User: How does a binder grip a surface where charged and polar side chains surround a few greasy ones? That is the problem at this site on 4-carboxymuconolactone decarboxylase, and I have a 94-residue helical minibinder to start from.

Target: MEQTRYQRGFDKLSEIDGEAGHNVINNLASICPDLAKFIIEFPFGDIYSREDLDLKSREIATVSALTAMGNCAPQLAVHIHGALNIGCSPKEVTEVILQMAVYAGFPAAINGMLVAKQVFEERGIITP

Starting binder: GPIERALERVMDGLMRAYRRLKRRGPTRKQYARFFYEARDALQKFFLAAAKVIRENGGDDEDYERLFQRVNRASNRLKRLKKRALAELDAELRQ

This is the structural model for those sequences.
């Protein structure tokens, strides 16, 4: 039997964002269950489940976009967790964020790097 | 059922590993890594159990029930981490 959008999306969200993604869903469900469902079904069930771009590449692109946009620190933290979960190294994450200094300027890159630092500390990752 | 028993086995194993770590006098970073990896194990359990639900013809509500059980287990680990770090901080002040 084929997966529903909900089942496919929940599997994908769990695979990528892990516990951080489950926390977002749990926190939203109490105030707006439809938003939690939409996050599961469309970003993860429909977009991230497409095969033409692999998940590591998708998470790199997402970290880049959220860093460059600025003012997205909570969601950037979730997707840095996601990038690490999918197999990005801590060095790959910092390289992606550093690269955003070229395109979004140093304030965006600095803010993104401090979010990465917080995520690494939460995971017990040892950095220089 | 079998999923619930399997979750209890995962949690029992994590609790044994926690007690071993605690006896070694871990640093704050070692606690953070242990607890993050423990909650990651619960997420992997979710994926494995969700696959079983699909293969047995389960629906979206079965997924939501699984999510809630795993979420409660994850919250127990979060509370334990908070207590462990608070105890560590108190010890370092002495």
């Amino acid at each position: 039997m084929e997966q529903t959008r909900y089942q496919r999306g929940f599997d994908k969200l769990s695979e990528i964002d892990g516990e951080a993604g489950h926390n977002v869903i749990n926190n939203l469900a109490s105030i707006c269950p439809d938003l939690a469902k939409f996050i599961i079904e469309f970003p993860f069930g429909d977009i991230y489940s497409r095969e033409d771009l692999d998940l590591k590449s998708r998470e790199i692109a997402t970290v880049s976009a959220l860093t460059a946009m600025g003012n997205c620190a909570p969601q950037l933290a979730v997707h840095i967790h996601g990038a690490l979960n999918i197999g990005c190294s801590p060095k790959e994450v910092t390289e992606v964020i550093l690269q955003m200094a070229v395109y979004a300027g140093f304030p965006a890159a600095i803010n993104g790097m401090l979010v990465a630092k917080q995520v690494f500390e939460e995971r017990g990752i040892i950095t220089p | 059922g079998p999923i619930e028993r399997a979750l209890e086995r995962v949690m029992d194993g994590l609790m044994r590993a926690y007690r071993r770590l605690k006896r070694r006098g871990p640093t704050r970073k070692q606690y953070a890594r242990f607890f993050y990896e423990a909650r990651d194990a619960l997420q992997k359990f979710f994926l494995a159990a969700a696959k079983v639900i699909r293969e047995n013809g389960g629906d979206d509500e079965d997924y939501e029930r699984l999510f809630q059980r795993v979420n409660r287990a994850s919250n127990r680990l979060k509370r334990l981490k908070k207590r462990a770090l608070a105890e560590l901080d108190a010890e370092l002040r002495q």

Reply: It has to cover nonpolar surface without stranding polar groups away from water. Here the binder's second and third helices lie against a mostly helical site, which includes the target's Phe10 and Ile25, the acidic Asp11 and Glu19, and a stretch near its C-terminus. All the structures and binding outcomes I describe are computed predictions, with no experimental measurement behind them.

User: What does R54L do? The binder's Arg54, in helix 2, touches target Gln3 and forms a salt bridge with Asp11.

Reply: It is predicted to be tolerated, with no real gain. Leucine keeps the Gln3 contact and gives up the salt bridge, which suggests that this charge pair adds little. The starting design remains the current lead.

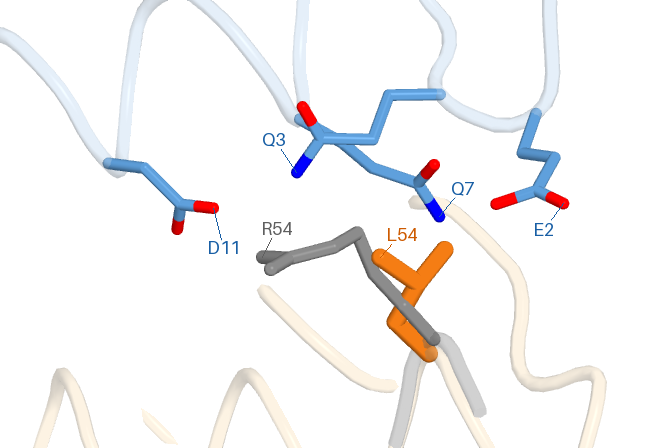
R54L, with the old side chain in gray, the new one in orange, and target Glu2, Gln3, Gln7 and Asp11 in blue. The close-ups each come from a single predicted structure, whose polar contacts are dashed; a bond that most other predictions lack is treated as absent in the text.

User: Also in helix 2, Tyr36 rests against target His81 and Arg123 and hydrogen-bonds to both. What about Y36W?

Reply: Predicted binding is about the same, so tyrosine stays. Tryptophan touches both residues without the hydrogen bonds, while binder Ser74 gains one to target Glu19. An aromatic face may matter more here than the hydroxyl.

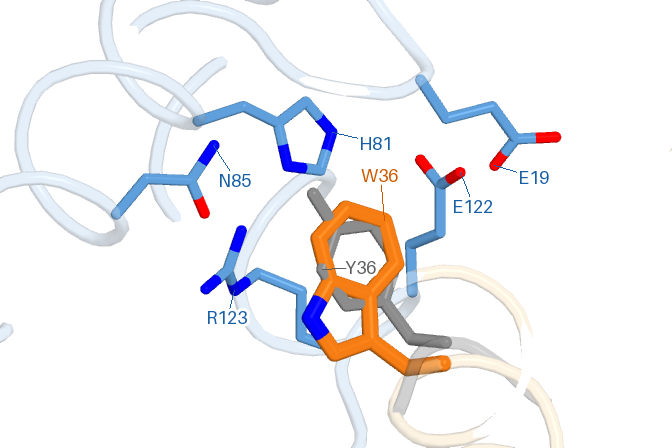
Y36W beside target His81, Asn85, Glu122 and Arg123.

User: One turn along, Arg39 lies against target Glu19 and makes a salt bridge with it. How does R39Y fare?

Reply: This candidate is predicted to bind far better and becomes the current lead. Tyrosine still lies against Glu19, and binder Ser74 gains a hydrogen bond to that glutamate. The same bond appeared with Y36W without benefit, so it is an unlikely explanation alone. Perhaps a rigid ring covers the glutamate's carbon chain better than a flexible arginine does.

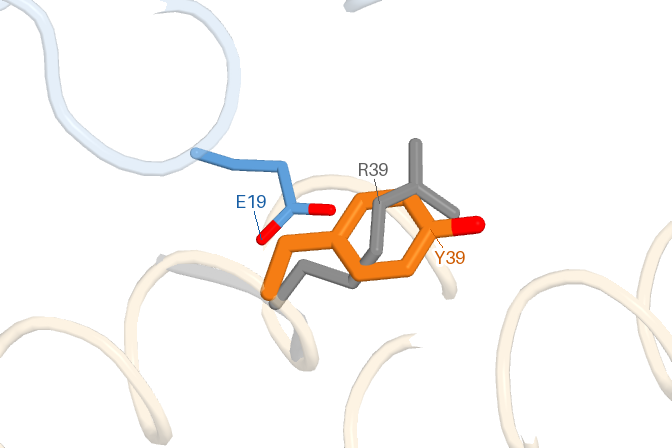
R39Y beside target Glu19.

User: And D59E? Asp59, in the loop between helices 2 and 3, only grazes target Gln7.

Reply: That substitution is expected to hurt and is not kept. Glutamate makes equally little contact with Gln7, and binder Glu64 now touches target Tyr6. These contacts don't explain the loss.

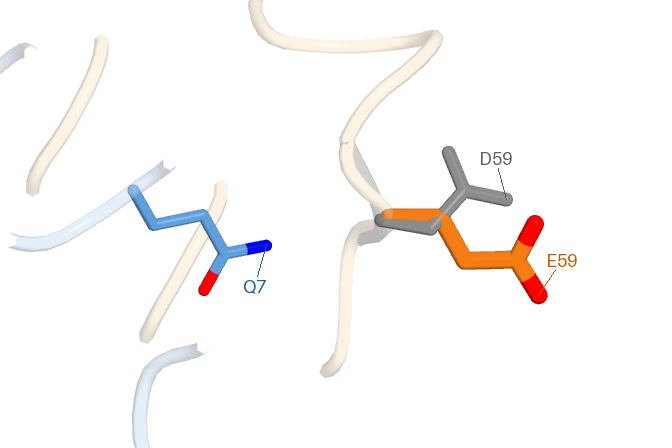
D59E near target Gln7.

User: Phe67, in helix 3, nestles among target Phe10, His22, Ile25 and Asn26. What happens with F67Y?

Reply: It is predicted to impair binding severely, so phenylalanine stays. Tyrosine hydrogen-bonds to Asn26 and the His22 backbone but loses Ile25, and binder Gln43 and Phe46 both lose their packing against His22. Making room for the hydroxyl probably disturbs a close fit.

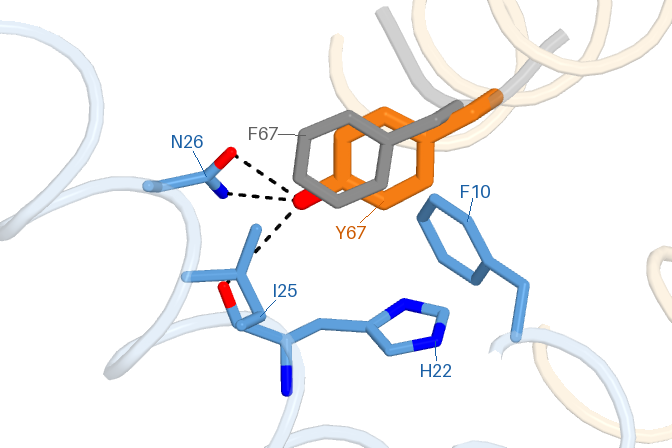
F67Y among target Phe10, His22, Ile25 and Asn26.

User: Suppose A32N and N71M come together. Ala32, in helix 2, skims target residues Glu121 to Gly124, while Asn71, in helix 3, touches and hydrogen-bonds to target Asn26.

Reply: The pair is predicted to improve binding, and both join the current lead. Asn32 hydrogen-bonds to the backbone of target Glu121, and Met71 lies across target His22 and Asn26. The benefit could come from the new polar anchor, the broader packing or both.

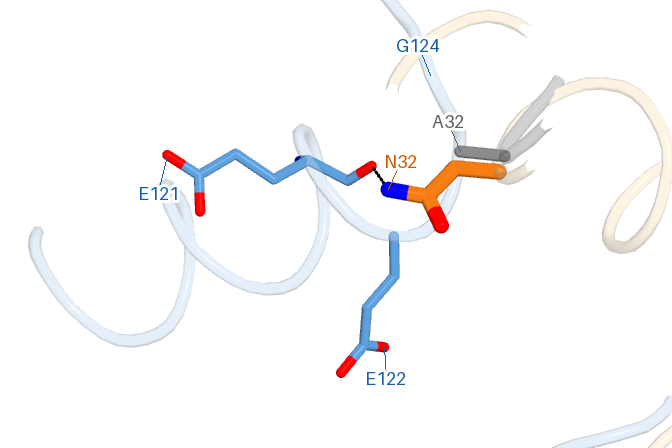
A32N near target Glu121, Glu122 and Gly124.

User: With Met71 now next to it, Phe67 still touches the same target residues. How does F67Y do in this setting?

Reply: The candidate is predicted to bind worse and is set aside. Tyrosine keeps target Phe10, His22 and Ile25 and hydrogen-bonds to the backbone of His22 and Asn26. Those bonds may not repay the cost of taking a hydroxyl out of water.

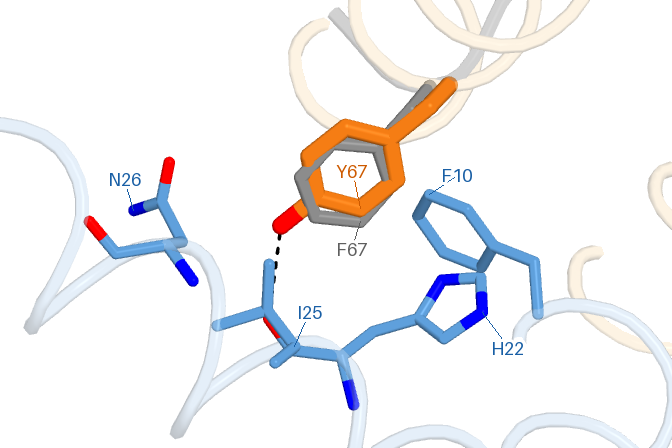
F67Y with target Phe10, His22, Ile25 and Asn26.

User: What about L47F? Leu47, in helix 2, sits against target Asp11 and Ser14.

Reply: It is predicted to be very damaging, and leucine is retained. Phenylalanine touches Asp11 but no longer Ser14. The larger, flat ring likely cannot settle against the target helix as leucine does.

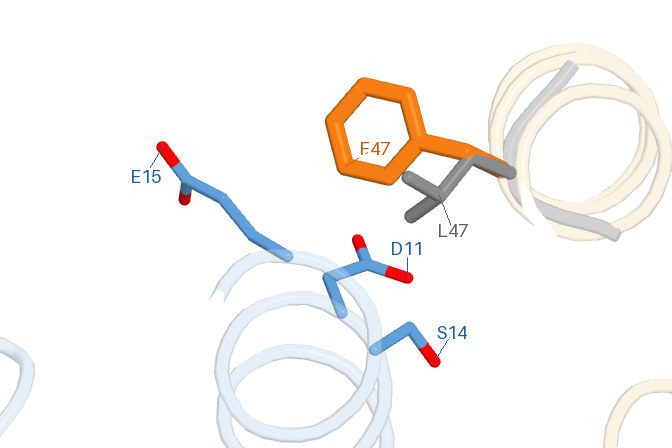
L47F beside target Asp11, Ser14 and Glu15.

User: How about G57L with M71T? The binder's loop residue Gly57 has no consistent target contact, and Met71 covers target His22 and Asn26.

Reply: Together they are expected neither to help nor to hurt, and neither is carried forward. Leu57 reaches target Met1, while Thr71 touches only Asn26. A gain may offset a loss, or both substitutions may be neutral.

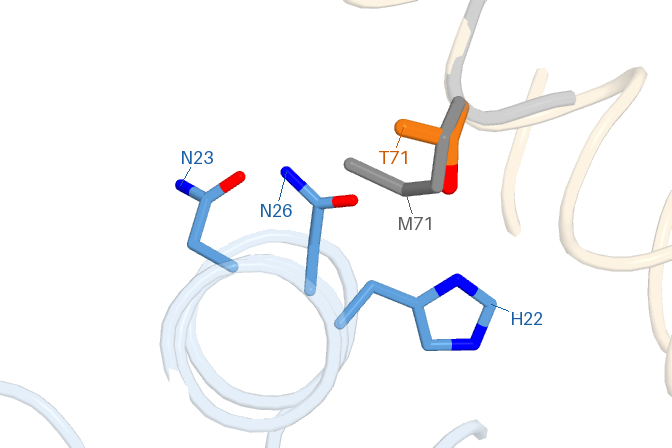
M71T near target His22, Asn23 and Asn26.

User: What if F67L replaces the ring that sits among target Phe10, His22, Ile25 and Asn26?

Reply: Binding is predicted to be worse, so the current lead stands. Leucine reaches the same residues, and binder Met71 adds target Asn23, but other contacts go, including binder Tyr63's packing against target Asp11 and binder Glu64's hydrogen bond to target Tyr6. A smaller side chain probably fills the space less well, even though it is hydrophobic.

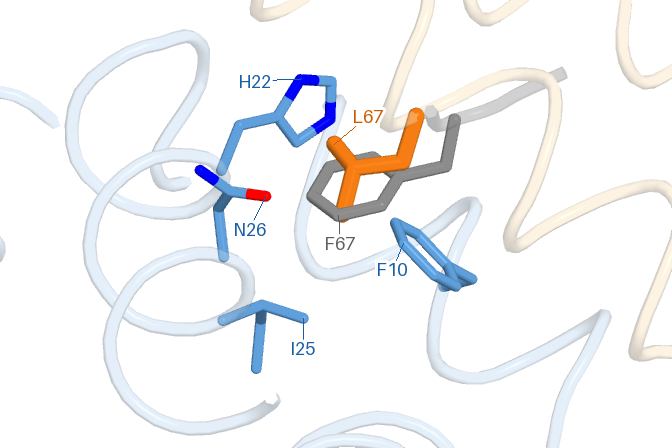
F67L among target Phe10, His22, Ile25 and Asn26.

User: In the current lead, Tyr36 hydrogen-bonds to target Asn85 and Arg123 and leans on the arginine. What does Y36Q do?

Reply: It is expected to hurt, and tyrosine stays. Glutamine finds no lasting partner on the target, and among other shifts, binder Asn32 loses its bond to target Glu121. Since tryptophan was tolerated, this position seems to need a large aromatic group to reach across.

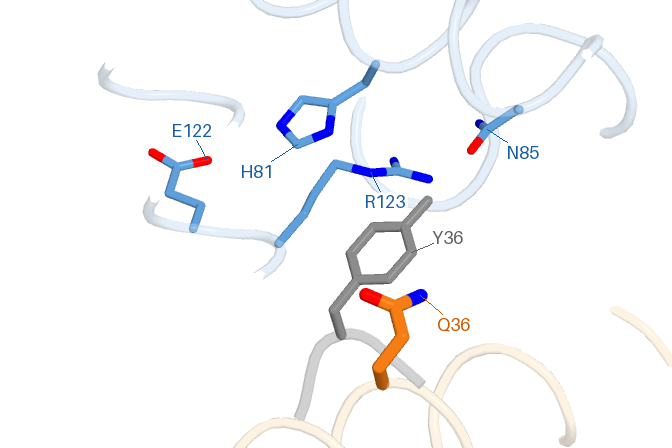
Y36Q near target His81, Asn85, Glu122 and Arg123.

User: Lys29, early in helix 2, touches Gly124 and Ile126 in the target's C-terminal loop. And K29V?

Reply: That is predicted to be advantageous, and Val29 enters the current lead. Valine touches the same residues, so the contacts alone give no reason. Removing a long, positively charged side chain from beside this loop may be what counts.

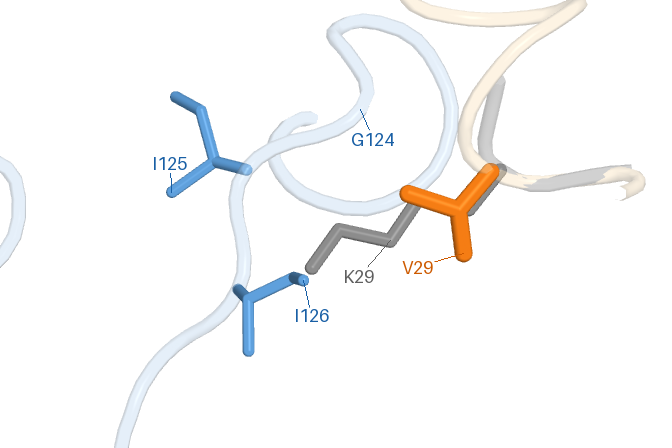
K29V beside target Gly124, Ile125 and Ile126.

User: Ser74, in helix 3, hydrogen-bonds to target Glu19. What is the prediction for S74N?

Reply: Predicted binding is essentially unchanged, and serine is kept. Asparagine also bonds to Glu19, so either small donor appears to serve.

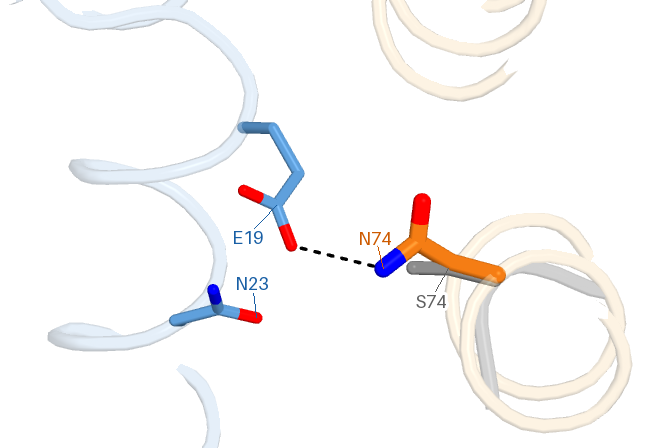
S74N near target Glu19 and Asn23.

User: Consider L47N with F67T. Leu47 meets target Asp11 and Ser14, and Phe67 meets target Phe10, His22, Ile25 and Asn26.

Reply: This candidate is predicted to bind far worse and is dropped. Its placement on the target is too uncertain to describe new contacts. Exchanging two hydrophobic side chains for smaller polar ones plausibly removes central packing, though the effect can't be divided between them.

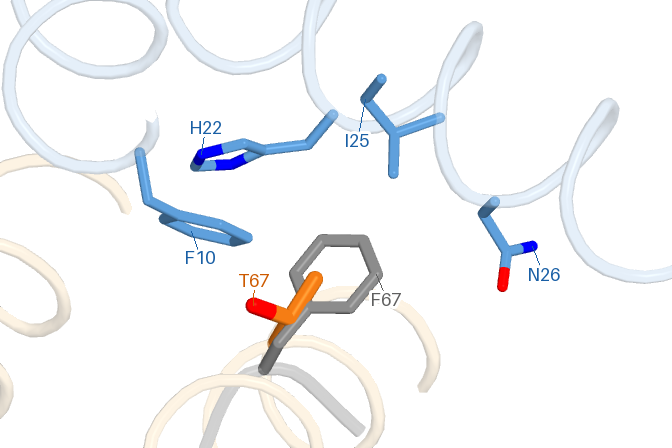
F67T with target Phe10, His22, Ile25 and Asn26.

User: What does F67Y give now that the lead carries Val29, with Phe67's contacts unchanged?

Reply: It is again predicted to impair binding and is not adopted. Tyrosine touches target Phe10, His22 and Ile25 and bonds to the backbone of His22 and Asn26. The preference for phenylalanine therefore looks like a local property of this patch.

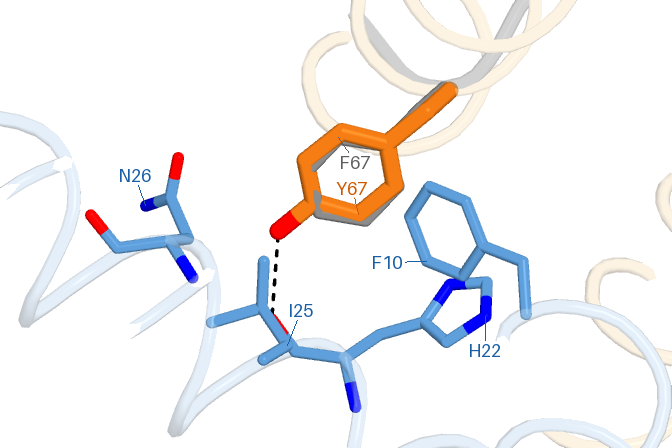
F67Y beside target Phe10, His22, Ile25 and Asn26.

User: Arg33, in helix 2, hydrogen-bonds to the backbone of target Gly124. How does R33L compare?

Reply: The substitution is predicted to be damaging, so arginine remains. Leucine only brushes target Arg123 and Gly124. Farther along, binder Gln43 loses contact with target His22 and bonds to the Ser14 backbone. Arginine's reach and hydrogen bond probably help hold this end of the helix in place.

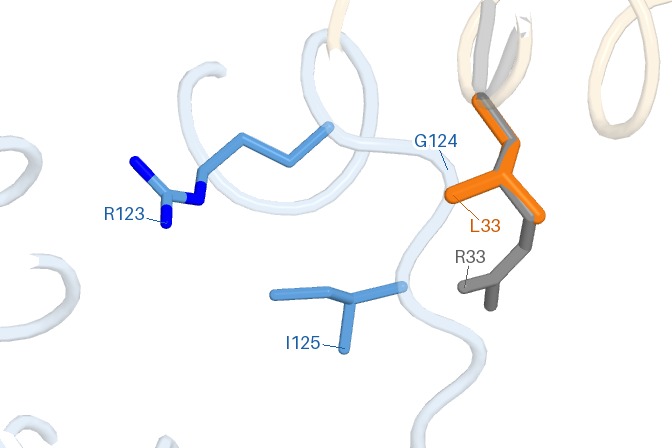
R33L near target Arg123, Gly124 and Ile125.

User: And G58S combined with F67Y? The binder's loop residue Gly58 bonds through its backbone to target Gln7, and Phe67 occupies its usual patch.

Reply: The combination is expected to hurt a great deal, and neither is kept. Ser58 retains the backbone bond and adds a side-chain bond to Gln7. Tyr67 touches target Phe10 and His22 and bonds to the His22 backbone, but loses Ile25 and Asn26. Tyrosine is a likely contributor given its behavior alone, while serine's share is unknown.

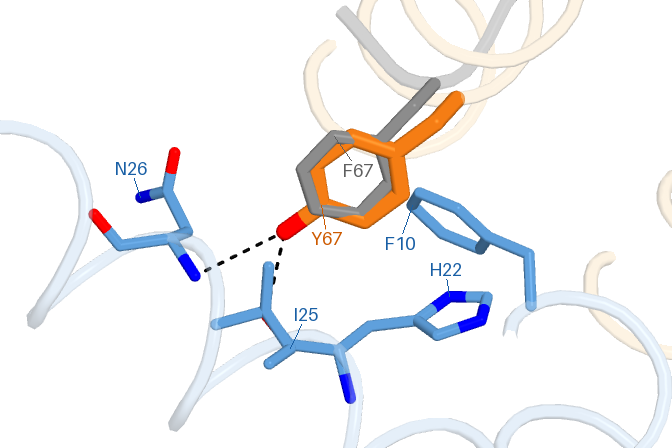
F67Y near target Phe10, His22, Ile25 and Asn26.

User: Val29 rests on target Gly124 and Ile126. What about V29Q?

Reply: It is predicted to be tolerated without improving anything, so valine stays. Glutamine keeps both contacts and adds a hydrogen bond to the Gly124 backbone. That a polar residue matches valine suggests the earlier gain came more from losing lysine than from adding hydrophobicity.

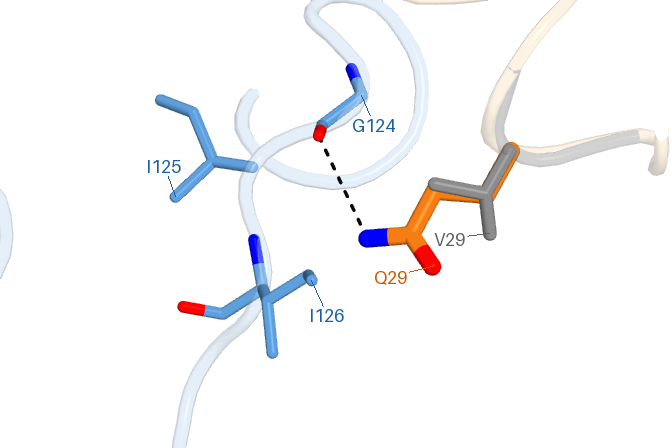
V29Q beside target Gly124, Ile125 and Ile126.

User: Gln43, in helix 2, touches target Gly18, Glu19 and His22, with hydrogen bonds to the latter two. What does Q43V do?

Reply: This candidate is predicted to bind better and becomes the current lead. Valine touches the same residues and adds target Ser14, although glutamine's hydrogen bonds are gone, as is binder Ser74's bond to Glu19. Glycine leaves a shallow hollow on the target helix, which a compact nonpolar side chain may suit better than a flexible amide.

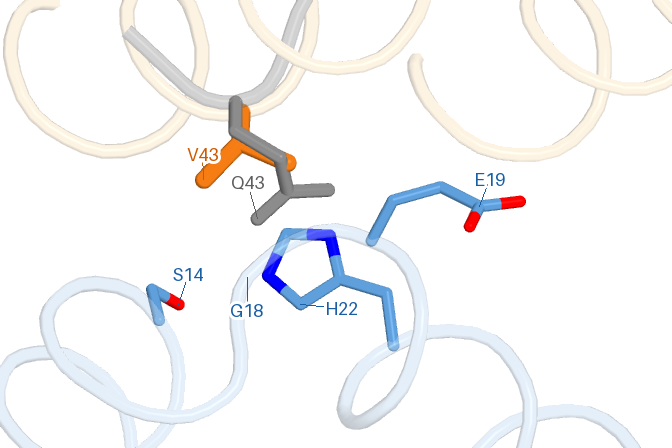
Q43V among target Ser14, Gly18, Glu19 and His22.

User: Which design comes out best overall?

Reply: The one carrying K29V, A32N, R39Y, Q43V and N71M. It is predicted to bind far better than the start, and its interface is modelled with confidence.

Final binder: GPIERALERVMDGLMRAYRRLKRRGPTRVQYNRFFYEAYDALVKFFLAAAKVIRENGGDDEDYERLFQRVMRASNRLKRLKKRALAELDAELRQ

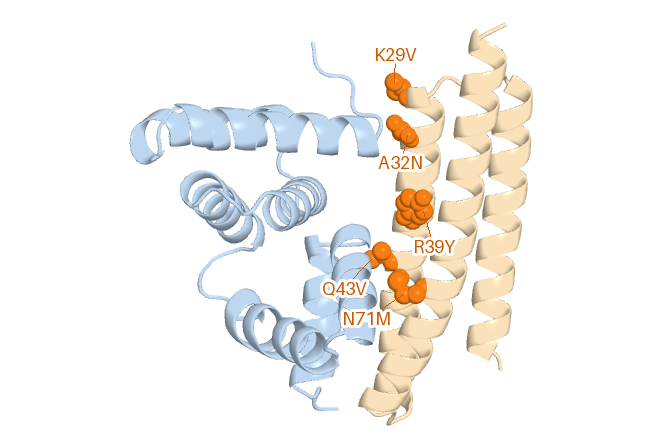
The final complex, with the target in pale blue, the binder in pale orange and the side chains that differ from the start as orange spheres.

User: So what does this target want from a binder?

Reply: The predictions favor a closely fitted, largely nonpolar center. Binder position 67 does best as phenylalanine, against target Phe10, His22, Ile25 and Asn26. They also favor leucine at 47 against target Asp11 and Ser14, a compact valine at 43 over target Gly18, and tyrosine at 39 along target Glu19. Binder Phe46 and Tyr63 also touch target Phe10, though no candidate varies them.

Near the target's C-terminus, the predictions favor an aromatic residue at binder position 36, arginine at 33 to reach the target backbone, and an uncharged valine or glutamine at 29. Binder Asn32 and Met71 are supported only as a pair, while positions 54 and 74 appear more forgiving.

They argue against a hydroxyl or a smaller side chain at 67, a bulky ring at 47, glutamine at 36, leucine at 33 and glutamate at 59. Hydrogen bonds and salt bridges alone are a poor guide on this polar-looking surface, where predicted binding seems to depend more on how well each side chain fits.